A binder for this putative PIN family toxin from Candidatus Nealsonbacteria faces a mixed surface. Greasy side chains on helices and a strand lie among charged ones, so it must cover the former without stranding the latter away from water or a partner.

The target: MRVVLDTNVIVSGLFWSKIPGKVLGKCQKEYTLCFTKETFLELRKTLSYPKFTPYIQKLTFTLEEFLVRLVEKALVISKPSQRISVVKEHPSDNKFLACAITGQASFIISGDKHLLKLKEFQGIPIVSPREFLKIIGK

The starting design, a 63-residue minibinder that presents two helices: QLSDEEELEFNKKLKREFVSLLRKVLASGGSSSSPLFEEIMELYFDILEKNYKIFEKEIKKKR

Computed backbone of the complex, before any changes:
Amino acid sequence: MRVVLDTNVIVSGLFWSKIPGKVLGKCQKEYTLCFTKETFLELRKTLSYPKFTPYIQKLTFTLEEFLVRLVEKALVISKPSQRISVVKEHPSDNKFLACAITGQASFIISGDKHLLKLKEFQGIPIVSPREFLKIIGK
Amino acid sequence: QLSDEEELEFNKKLKREFVSLLRKVLASGGSSSSPLFEEIMELYFDILEKNYKIFEKEIKKKR
Repeated sequence: MRVVLDTNVIVSGLFWSKIPGKVLGKCQKEYTLCFTKETFLELRKTLSYPKFTPYIQKLTFTLEEFLVRLVEKALVISKPSQRISVVKEHPSDNKFLACAITGQASFIISGDKHLLKLKEFQGIPIVSPREFLKIIGK
Repeated sequence: QLSDEEELEFNKKLKREFVSLLRKVLASGGSSSSPLFEEIMELYFDILEKNYKIFEKEIKKKR
């Protein structure tokens, strides 16, 4: 099963053990994460913001080691096959839709209200982290 | 000229080689924000993009 996590789900999952941590841990262990170049570079850039430095320093591994582990196990798509412009209010969210379509993901997991209100895109369900855990029985 | 199966194996081997190289860079560097780490990641994505057609074909086969 292939899944797309938005950037904030991964960031929250890396630093917090509750719902986002359960989702990230489950996906890394049992599923295949999909990334494009654009979504992976956004994750790397977001984790570089100074406000996350204290959280990164508490990890038992480096940020770069985390990123290498993600790439090693992920489905990595260098260029999505389609340009997507469905989310007008937050155009940056369209990259996750493009990633999911190109990777033929089973789910898009997001806390972003603009993505969530679509409910699905081209047959791919868009769910919150909490909803995803209910669907997989955890 | 490579077959579809040979290109899939090439992409898997390519990823393994880039992951190994990134780990060597991390082991040898004092800085976790090495410009070399970024250059290697960009090179990986560039090479992967050149092989994109085979990857897309494999995705469609599996659904």

All structures and binding outcomes here are predictions, with no affinity measurements behind them. Substitutions are always in the binder, and each mutant is built on and compared with the current lead, initially the starting design.

## Lys15→Arg/Glu49→Ile

Q: Lys15 hydrogen-bonds to the backbone of target Val71, Glu72 and Ala74, and Glu49 makes a backbone hydrogen bond with target Ser78. Would this mutant bind more weakly or more strongly?

A: More weakly, the prediction says, with no reliable placement on the target. Arginine's broad tip may fit poorly where lysine's compact one sits, though either substitution could be responsible.

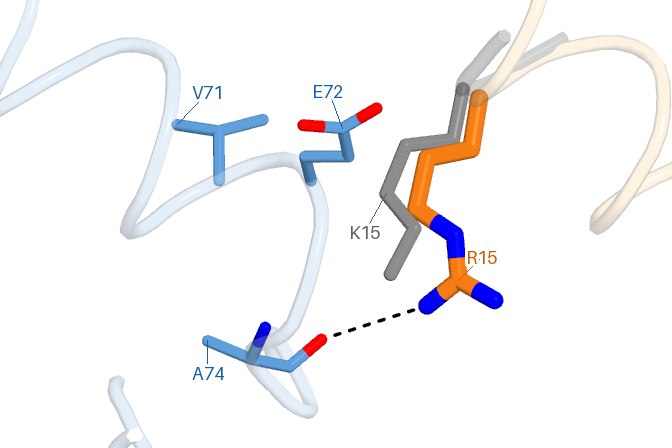
Lys15→Arg by target Val71, Glu72 and Ala74, with the old side chain gray, the new one orange and target residues blue. In every panel, a dashed line is a polar contact in that particular model; the discussion ignores those that don't recur across predictions.

## Ser33→His/Phe37→Lys/Lys60→Leu

Q: Phe37 rests against target Glu64 and Val68, while Ser33 and Lys60 make no lasting contact. Does the binder become less sticky?

A: Yes, it is predicted to be less sticky, and its position is uncertain. Putting a charge where a ring covered a valine is the likeliest cost.

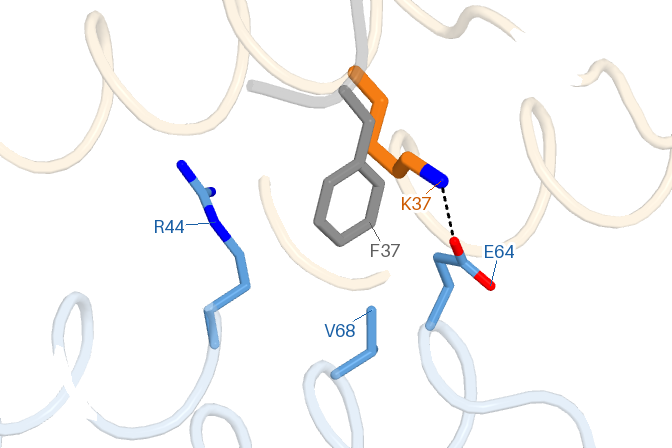
Phe37→Lys with target Arg44, Glu64 and Val68.

## Phe37→Asn/Glu42→Phe/Phe45→Ala

Q: Besides Phe37, this changes Glu42, salt-bridged to target Lys37, and Phe45, which lies on target Lys37, Phe40 and Val76. Is binding unchanged?

A: No, predicted binding goes down, and no dependable complex emerges. Both contacting rings and a charge pair vanish together, so the blame cannot be divided.

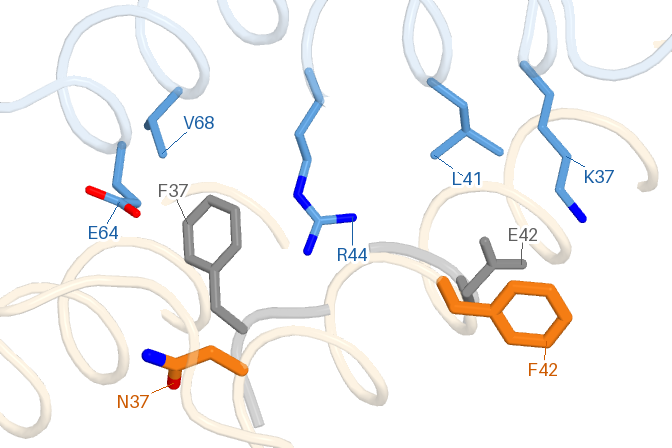
Phe37→Asn/Glu42→Phe laid onto the earlier design's pose, near target Lys37, Arg44, Glu64 and Val68.

## Tyr44→Gln/Lys60→Tyr

Q: Tyr44 only grazes target Val71 and Val76, and Lys60 has no regular partner. What is this pair likely to do to binding?

A: Likely diminish it, leaving the docking in doubt. Such sparse contacts don't explain the loss, though Tyr44 might support the binder's own fold.

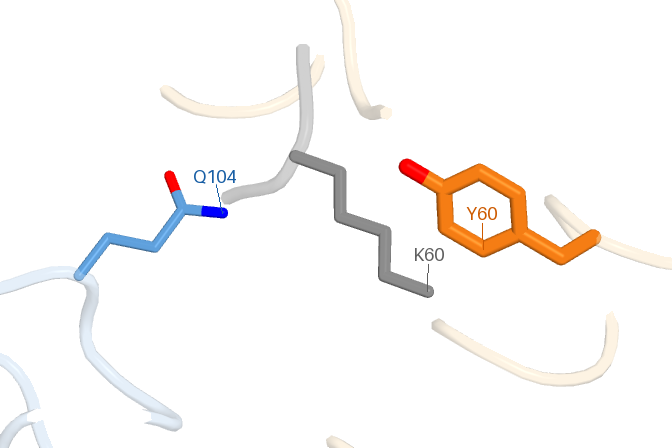
Lys60→Tyr laid onto the earlier design's pose, near target Gln104.

## Glu17→Thr/Ser34→Pro/Tyr52→Glu

Q: Tyr52 leans on target Thr102, while Glu17 and Ser34 have no steady contacts. Weaker or stronger?

A: Stronger, most likely, and this becomes the current lead. Glu52 hydrogen-bonds to target Ser78, which may suit this polar loop. Thr17 and Pro34 stay out of contact but could help indirectly.

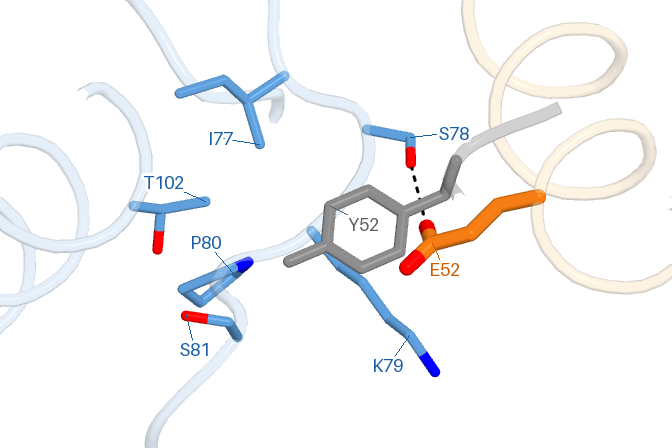
Tyr52→Glu with target Ser78, Lys79 and Thr102.

## Leu26→Ser/Phe37→Leu/Leu48→Met

Q: Leu26 sits against target Glu64 and Glu65, Phe37 against target Glu64 and Val68, and Leu48 against target Val76. Does the binder lose stickiness?

A: Yes, a great deal in the prediction, and it finds no convincing pose. Shrinking both 26 and 37 probably uncovers the patch around target Glu64, although Met48 may contribute.

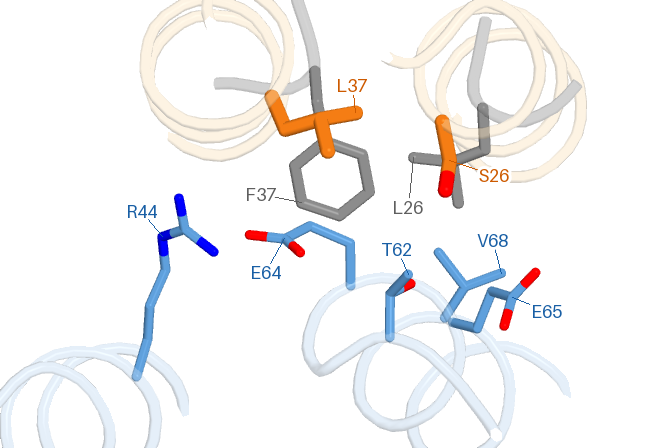
Leu26→Ser/Phe37→Leu with target Glu64, Glu65 and Val68.

## Lys15→Tyr/Val19→Asn/Phe37→His

Q: This changes the backbone-bonding Lys15, the Phe37 ring and Val19, which touches target Glu72. Does binding stay the same?

A: No, computed binding falls sharply, with no trustworthy arrangement. Tyrosine cannot reproduce lysine's charged tip, and the other replacements make nonpolar contacts more polar. Any of these could matter.

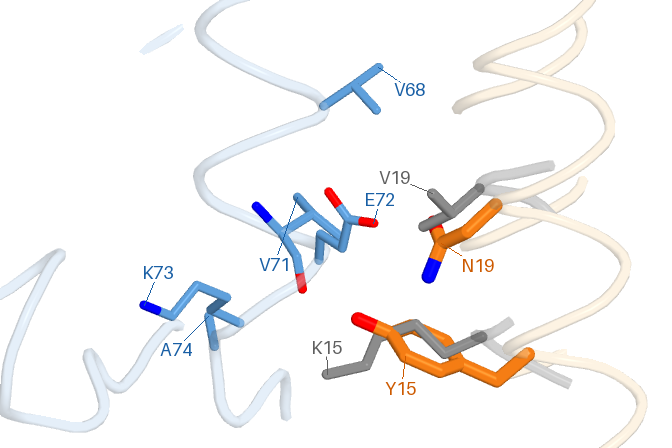
Lys15→Tyr/Val19→Asn with target Val71, Glu72 and Ala74.

## Leu26→Ile/Phe45→Glu

Q: Leu26 contacts target Glu64 and Glu65, and Phe45 covers target Lys37, Phe40 and Val76. What should happen to binding?

A: It is expected to diminish, and the pose is unresolved. Swapping leucine for its isomer is mild, so suspicion falls on placing a carboxylate against a greasy patch.

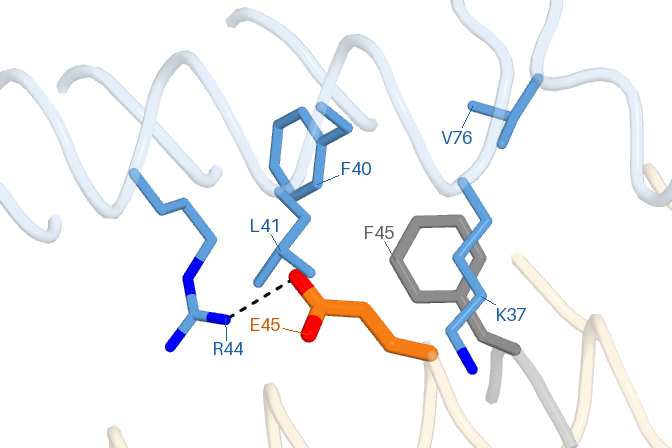
Phe45→Glu with target Lys37, Phe40 and Val76.

## Glu5→Arg/Leu26→Ile

Q: The same substitution beside target Glu64 and Glu65 now comes with one at Glu5, which has no stable contact. Would binding be weaker or stronger?

A: Stronger, by prediction, giving a new current lead. Ile26 keeps leucine's partners and Arg5 gains none. Elsewhere, Tyr44 settles onto target Val76, Leu48 reaches target Ile77, and Phe45 gains a backbone hydrogen bond with target Ser78.

The binder may be seating itself better. Since isoleucine is tolerated here, Phe45→Glu probably caused the previous loss.

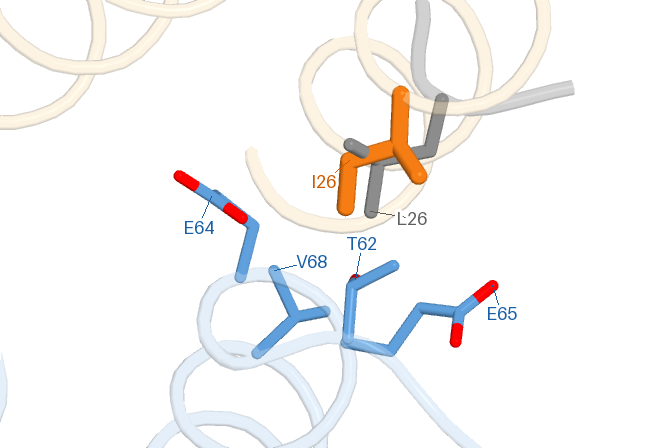
Leu26→Ile with target Glu64, Glu65 and Val68.

## Gln1→Ser/Glu38→Asp

Q: Glu38 packs against target Arg44 and forms a salt bridge with it, while Gln1 has no fixed partner. Does the binder become less sticky?

A: No, it is modelled as stickier and becomes the current lead. Asp38 keeps the bridge without the packing, and Ser1 stays free. Ile26 gains target Val68, and Glu52 gains a hydrogen bond to target Ser78 as Phe45 loses its own. The shorter acid may permit a closer fit, but its effect is not isolated.

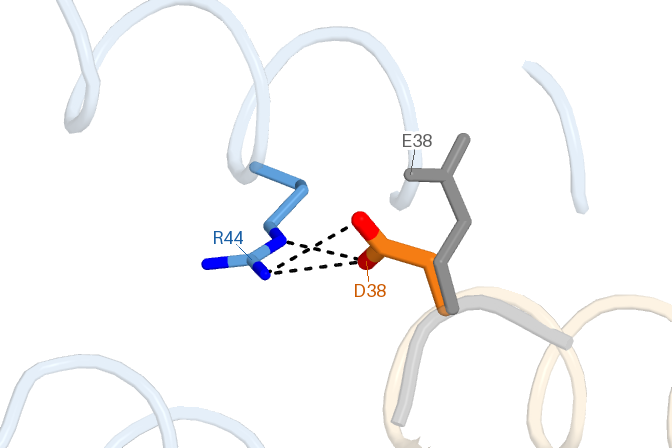
Glu38→Asp with target Arg44.

## Phe37→Ala/Met41→Ser

Q: Phe37 now spans target Glu64, Leu67 and Val68, and Met41 meets target Phe40. Is binding unchanged?

A: No, predicted binding drops steeply, with no credible docking. These small side chains probably leave a hollow in the nonpolar middle of the interface.

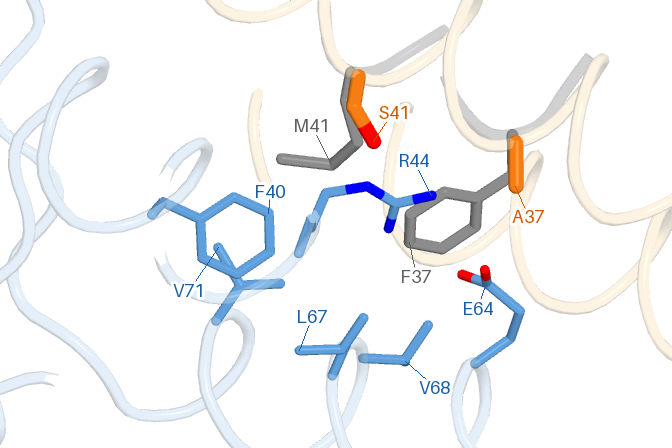
Phe37→Ala/Met41→Ser with target Phe40, Glu64, Leu67 and Val68.

## Asp46→Asn/Glu52→Arg

Q: Asp46 brushes target Lys37, and Glu52 hydrogen-bonds to target Ser78. What is the likely effect?

A: Likely next to nothing, so the current lead stays. Asn46 remains marginal, and Arg52 only skims target Ser78. Leu48 loses target Ile77, while Glu49 loses its packing on target Ser78 and its salt bridge to target Lys79. These edge contacts seem dispensable here.

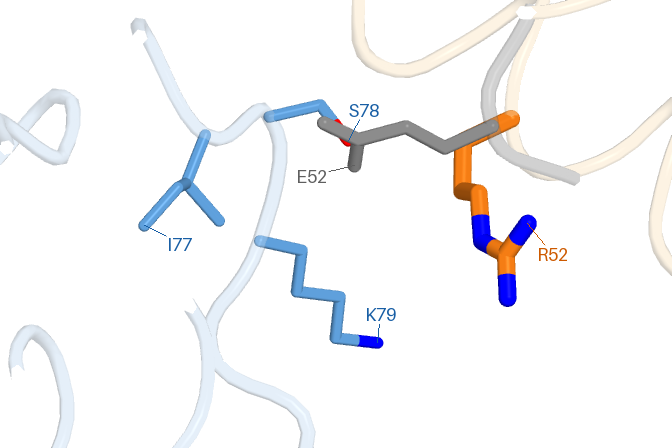
Glu52→Arg with target Ile77, Ser78 and Lys79.

## Lys15→Thr/Met41→Asn/Leu48→Val

Q: Lys15 bonds to the target backbone, Met41 touches target Phe40, and Leu48 lies along target Val76, Ile77 and Ser78. Weaker or stronger?

A: Much weaker, most likely, and without a well-defined pose. Every replacement is shorter, so the binder may fall short at several places at once.

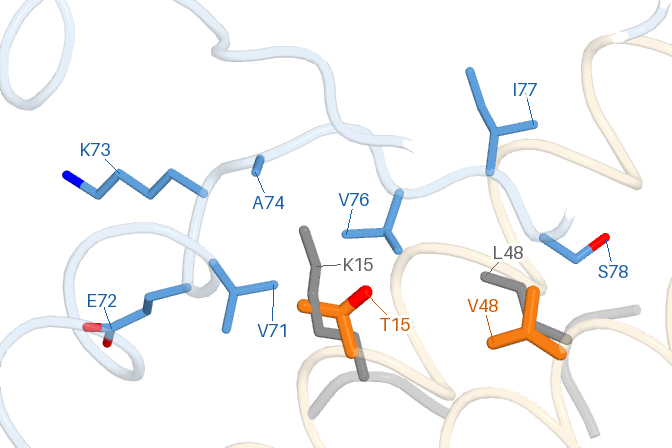
Lys15→Thr/Leu48→Val with target Val71, Glu72, Ala74, Val76 and Ile77.

## Ile26→Tyr/Glu49→His/Glu52→Thr

Q: Ile26 touches target Glu64, Glu65 and Val68. Glu49 and Glu52 both bond to target Ser78, and Glu49 also pairs with target Lys79. Is this mutant less sticky?

A: Yes, the prediction is less sticky. Tyr26 keeps only target Glu64, His49 rests on target Lys79 without a salt bridge, and Thr52 still bonds to target Ser78. Phe37 shifts off target Val68 toward target Phe40 and Arg44, and Leu48 loses target Ile77. The bulky tyrosine may be displacing the packing around that valine.

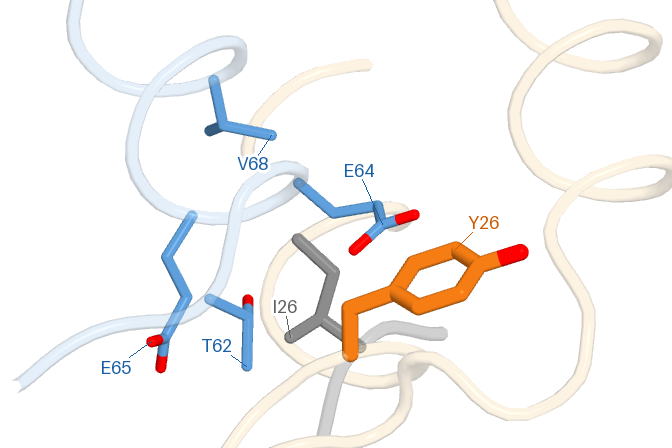
Ile26→Tyr with target Glu64, Glu65 and Val68.

## Arg23→Lys/Met41→Phe

Q: Arg23 lies on target Val68 and salt-bridges to target Glu72, while Met41 contacts target Phe40. Does binding hold steady?

A: No, computed binding goes down. Lys23 retains both interactions and Phe41 adds target Val71, but Ile26 loses target Val68. A rigid ring may fit less well than flexible methionine, or lysine may pair less well than arginine.

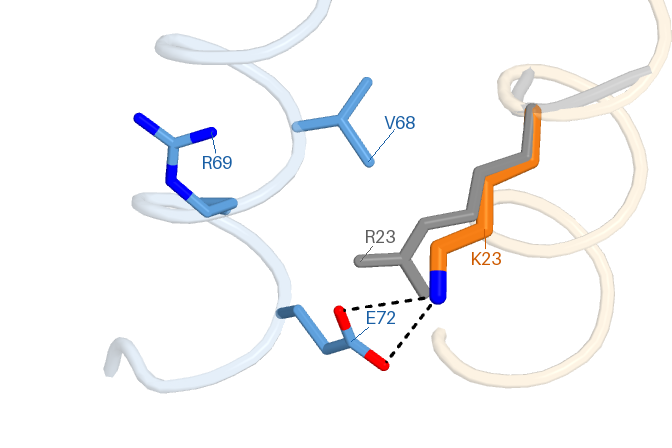
Arg23→Lys with target Val68, Arg69 and Glu72.

## Lys15→Glu/Leu22→Phe/Phe37→Arg

Q: Lys15 bonds to the target backbone, and Leu22 and Phe37 both press on target Val68. What are these substitutions likely to do?

A: Likely diminish binding greatly, with no secure placement. Glutamate cannot donate hydrogen bonds to backbone carbonyls, Phe22 may crowd the valine, and Arg37 brings charge to a nonpolar spot.

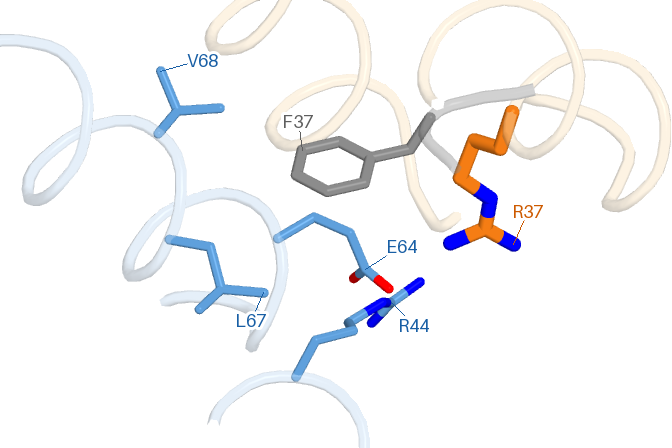
Phe37→Arg laid onto the earlier design's pose, with target Arg44, Glu64, Leu67 and Val68.

## Ser33→Met/Lys53→Asp/Ile59→Lys

Q: In the current lead, none of these residues touches the target consistently. Would the mutant bind more weakly or more strongly?

A: More strongly, the model suggests, and it becomes the current lead. Met33 packs against target Glu64, Asp53 forms a salt bridge with target Lys79, and Lys59 stays uninvolved. Extending both edges of the interface plausibly helps, though the credit cannot be split.

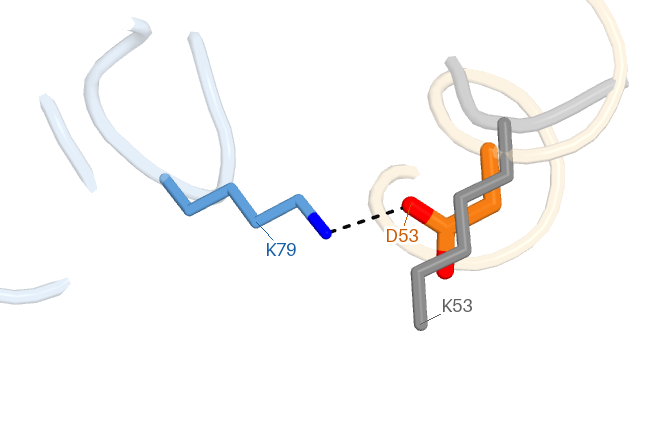
Lys53→Asp with target Lys79.

## Arg23→Tyr/Glu49→Gln

Q: Arg23 salt-bridges to target Glu72, and Glu49 to target Lys79. Does the binder become less sticky?

A: No, it is predicted to be about equally sticky, so the current lead stands. Tyr23 packs on target Val68 and Glu72 and hydrogen-bonds to the latter, while Gln49 bonds to target Ser78. Neutral hydrogen bonds apparently can stand in for these charge pairs.

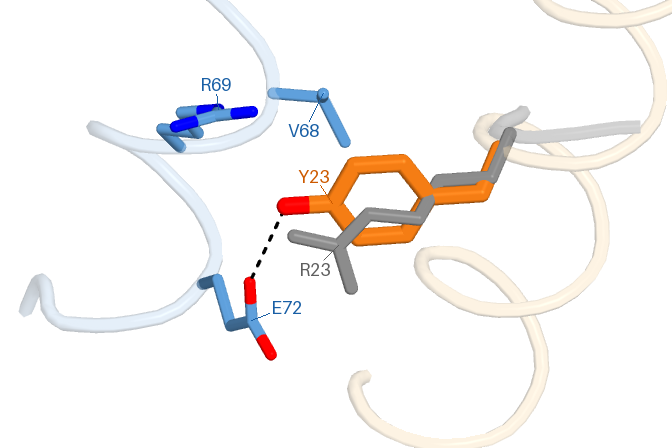
Arg23→Tyr with target Val68, Arg69 and Glu72.

## What the target wants

The best design is the Ser33→Met/Lys53→Asp/Ile59→Lys mutant, which also inherits Glu17→Thr/Ser34→Pro/Tyr52→Glu, Glu5→Arg/Leu26→Ile and Gln1→Ser/Glu38→Asp. It is predicted to bind far better than the start, with a confidently modelled interface.

Its sequence: SLSDREELEFNKKLKRTFVSLLRKVIASGGSSMPPLFDEIMELYFDILEKNEDIFEKEKKKKR

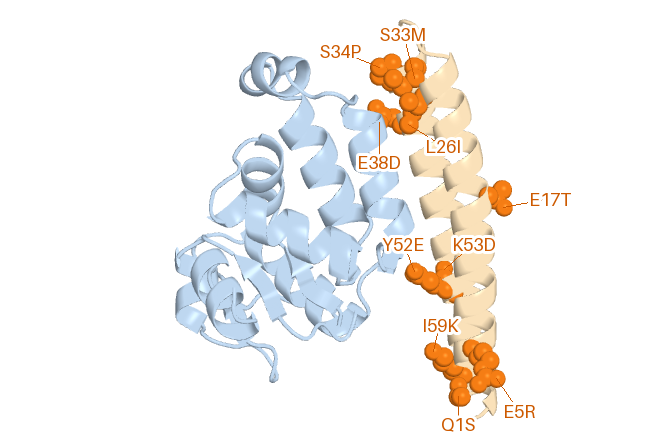
The final complex, with the target pale blue, the binder pale orange and side chains that differ from the start as orange spheres.

The predictions favor a well-fitted nonpolar center. Binder Leu22, Ile26 and Phe37 surround target Val68, Met41 and Phe45 cover target Phe40, and Tyr44, Phe45 and Leu48 meet target Val76. They also favor keeping binder Lys15 against the backbone of target Val71, Glu72 and Ala74. Every mutant replacing binder Lys15, Phe37, Met41 or Phe45 fares worse, though always with other substitutions alongside.

Around that center, the favored design sets acids at binder 38, 42 and 53 against target Arg44, Lys37 and Lys79, respectively, and lays binder Met33 on target Glu64. Binder positions 23, 49 and 52 appear more forgiving, accepting other polar side chains.

The predictions argue against shrinking the central side chains or giving them a charge. Extra bulk at binder 22, 26 or 41 also looks risky, and the more promising place to add contacts is the rim.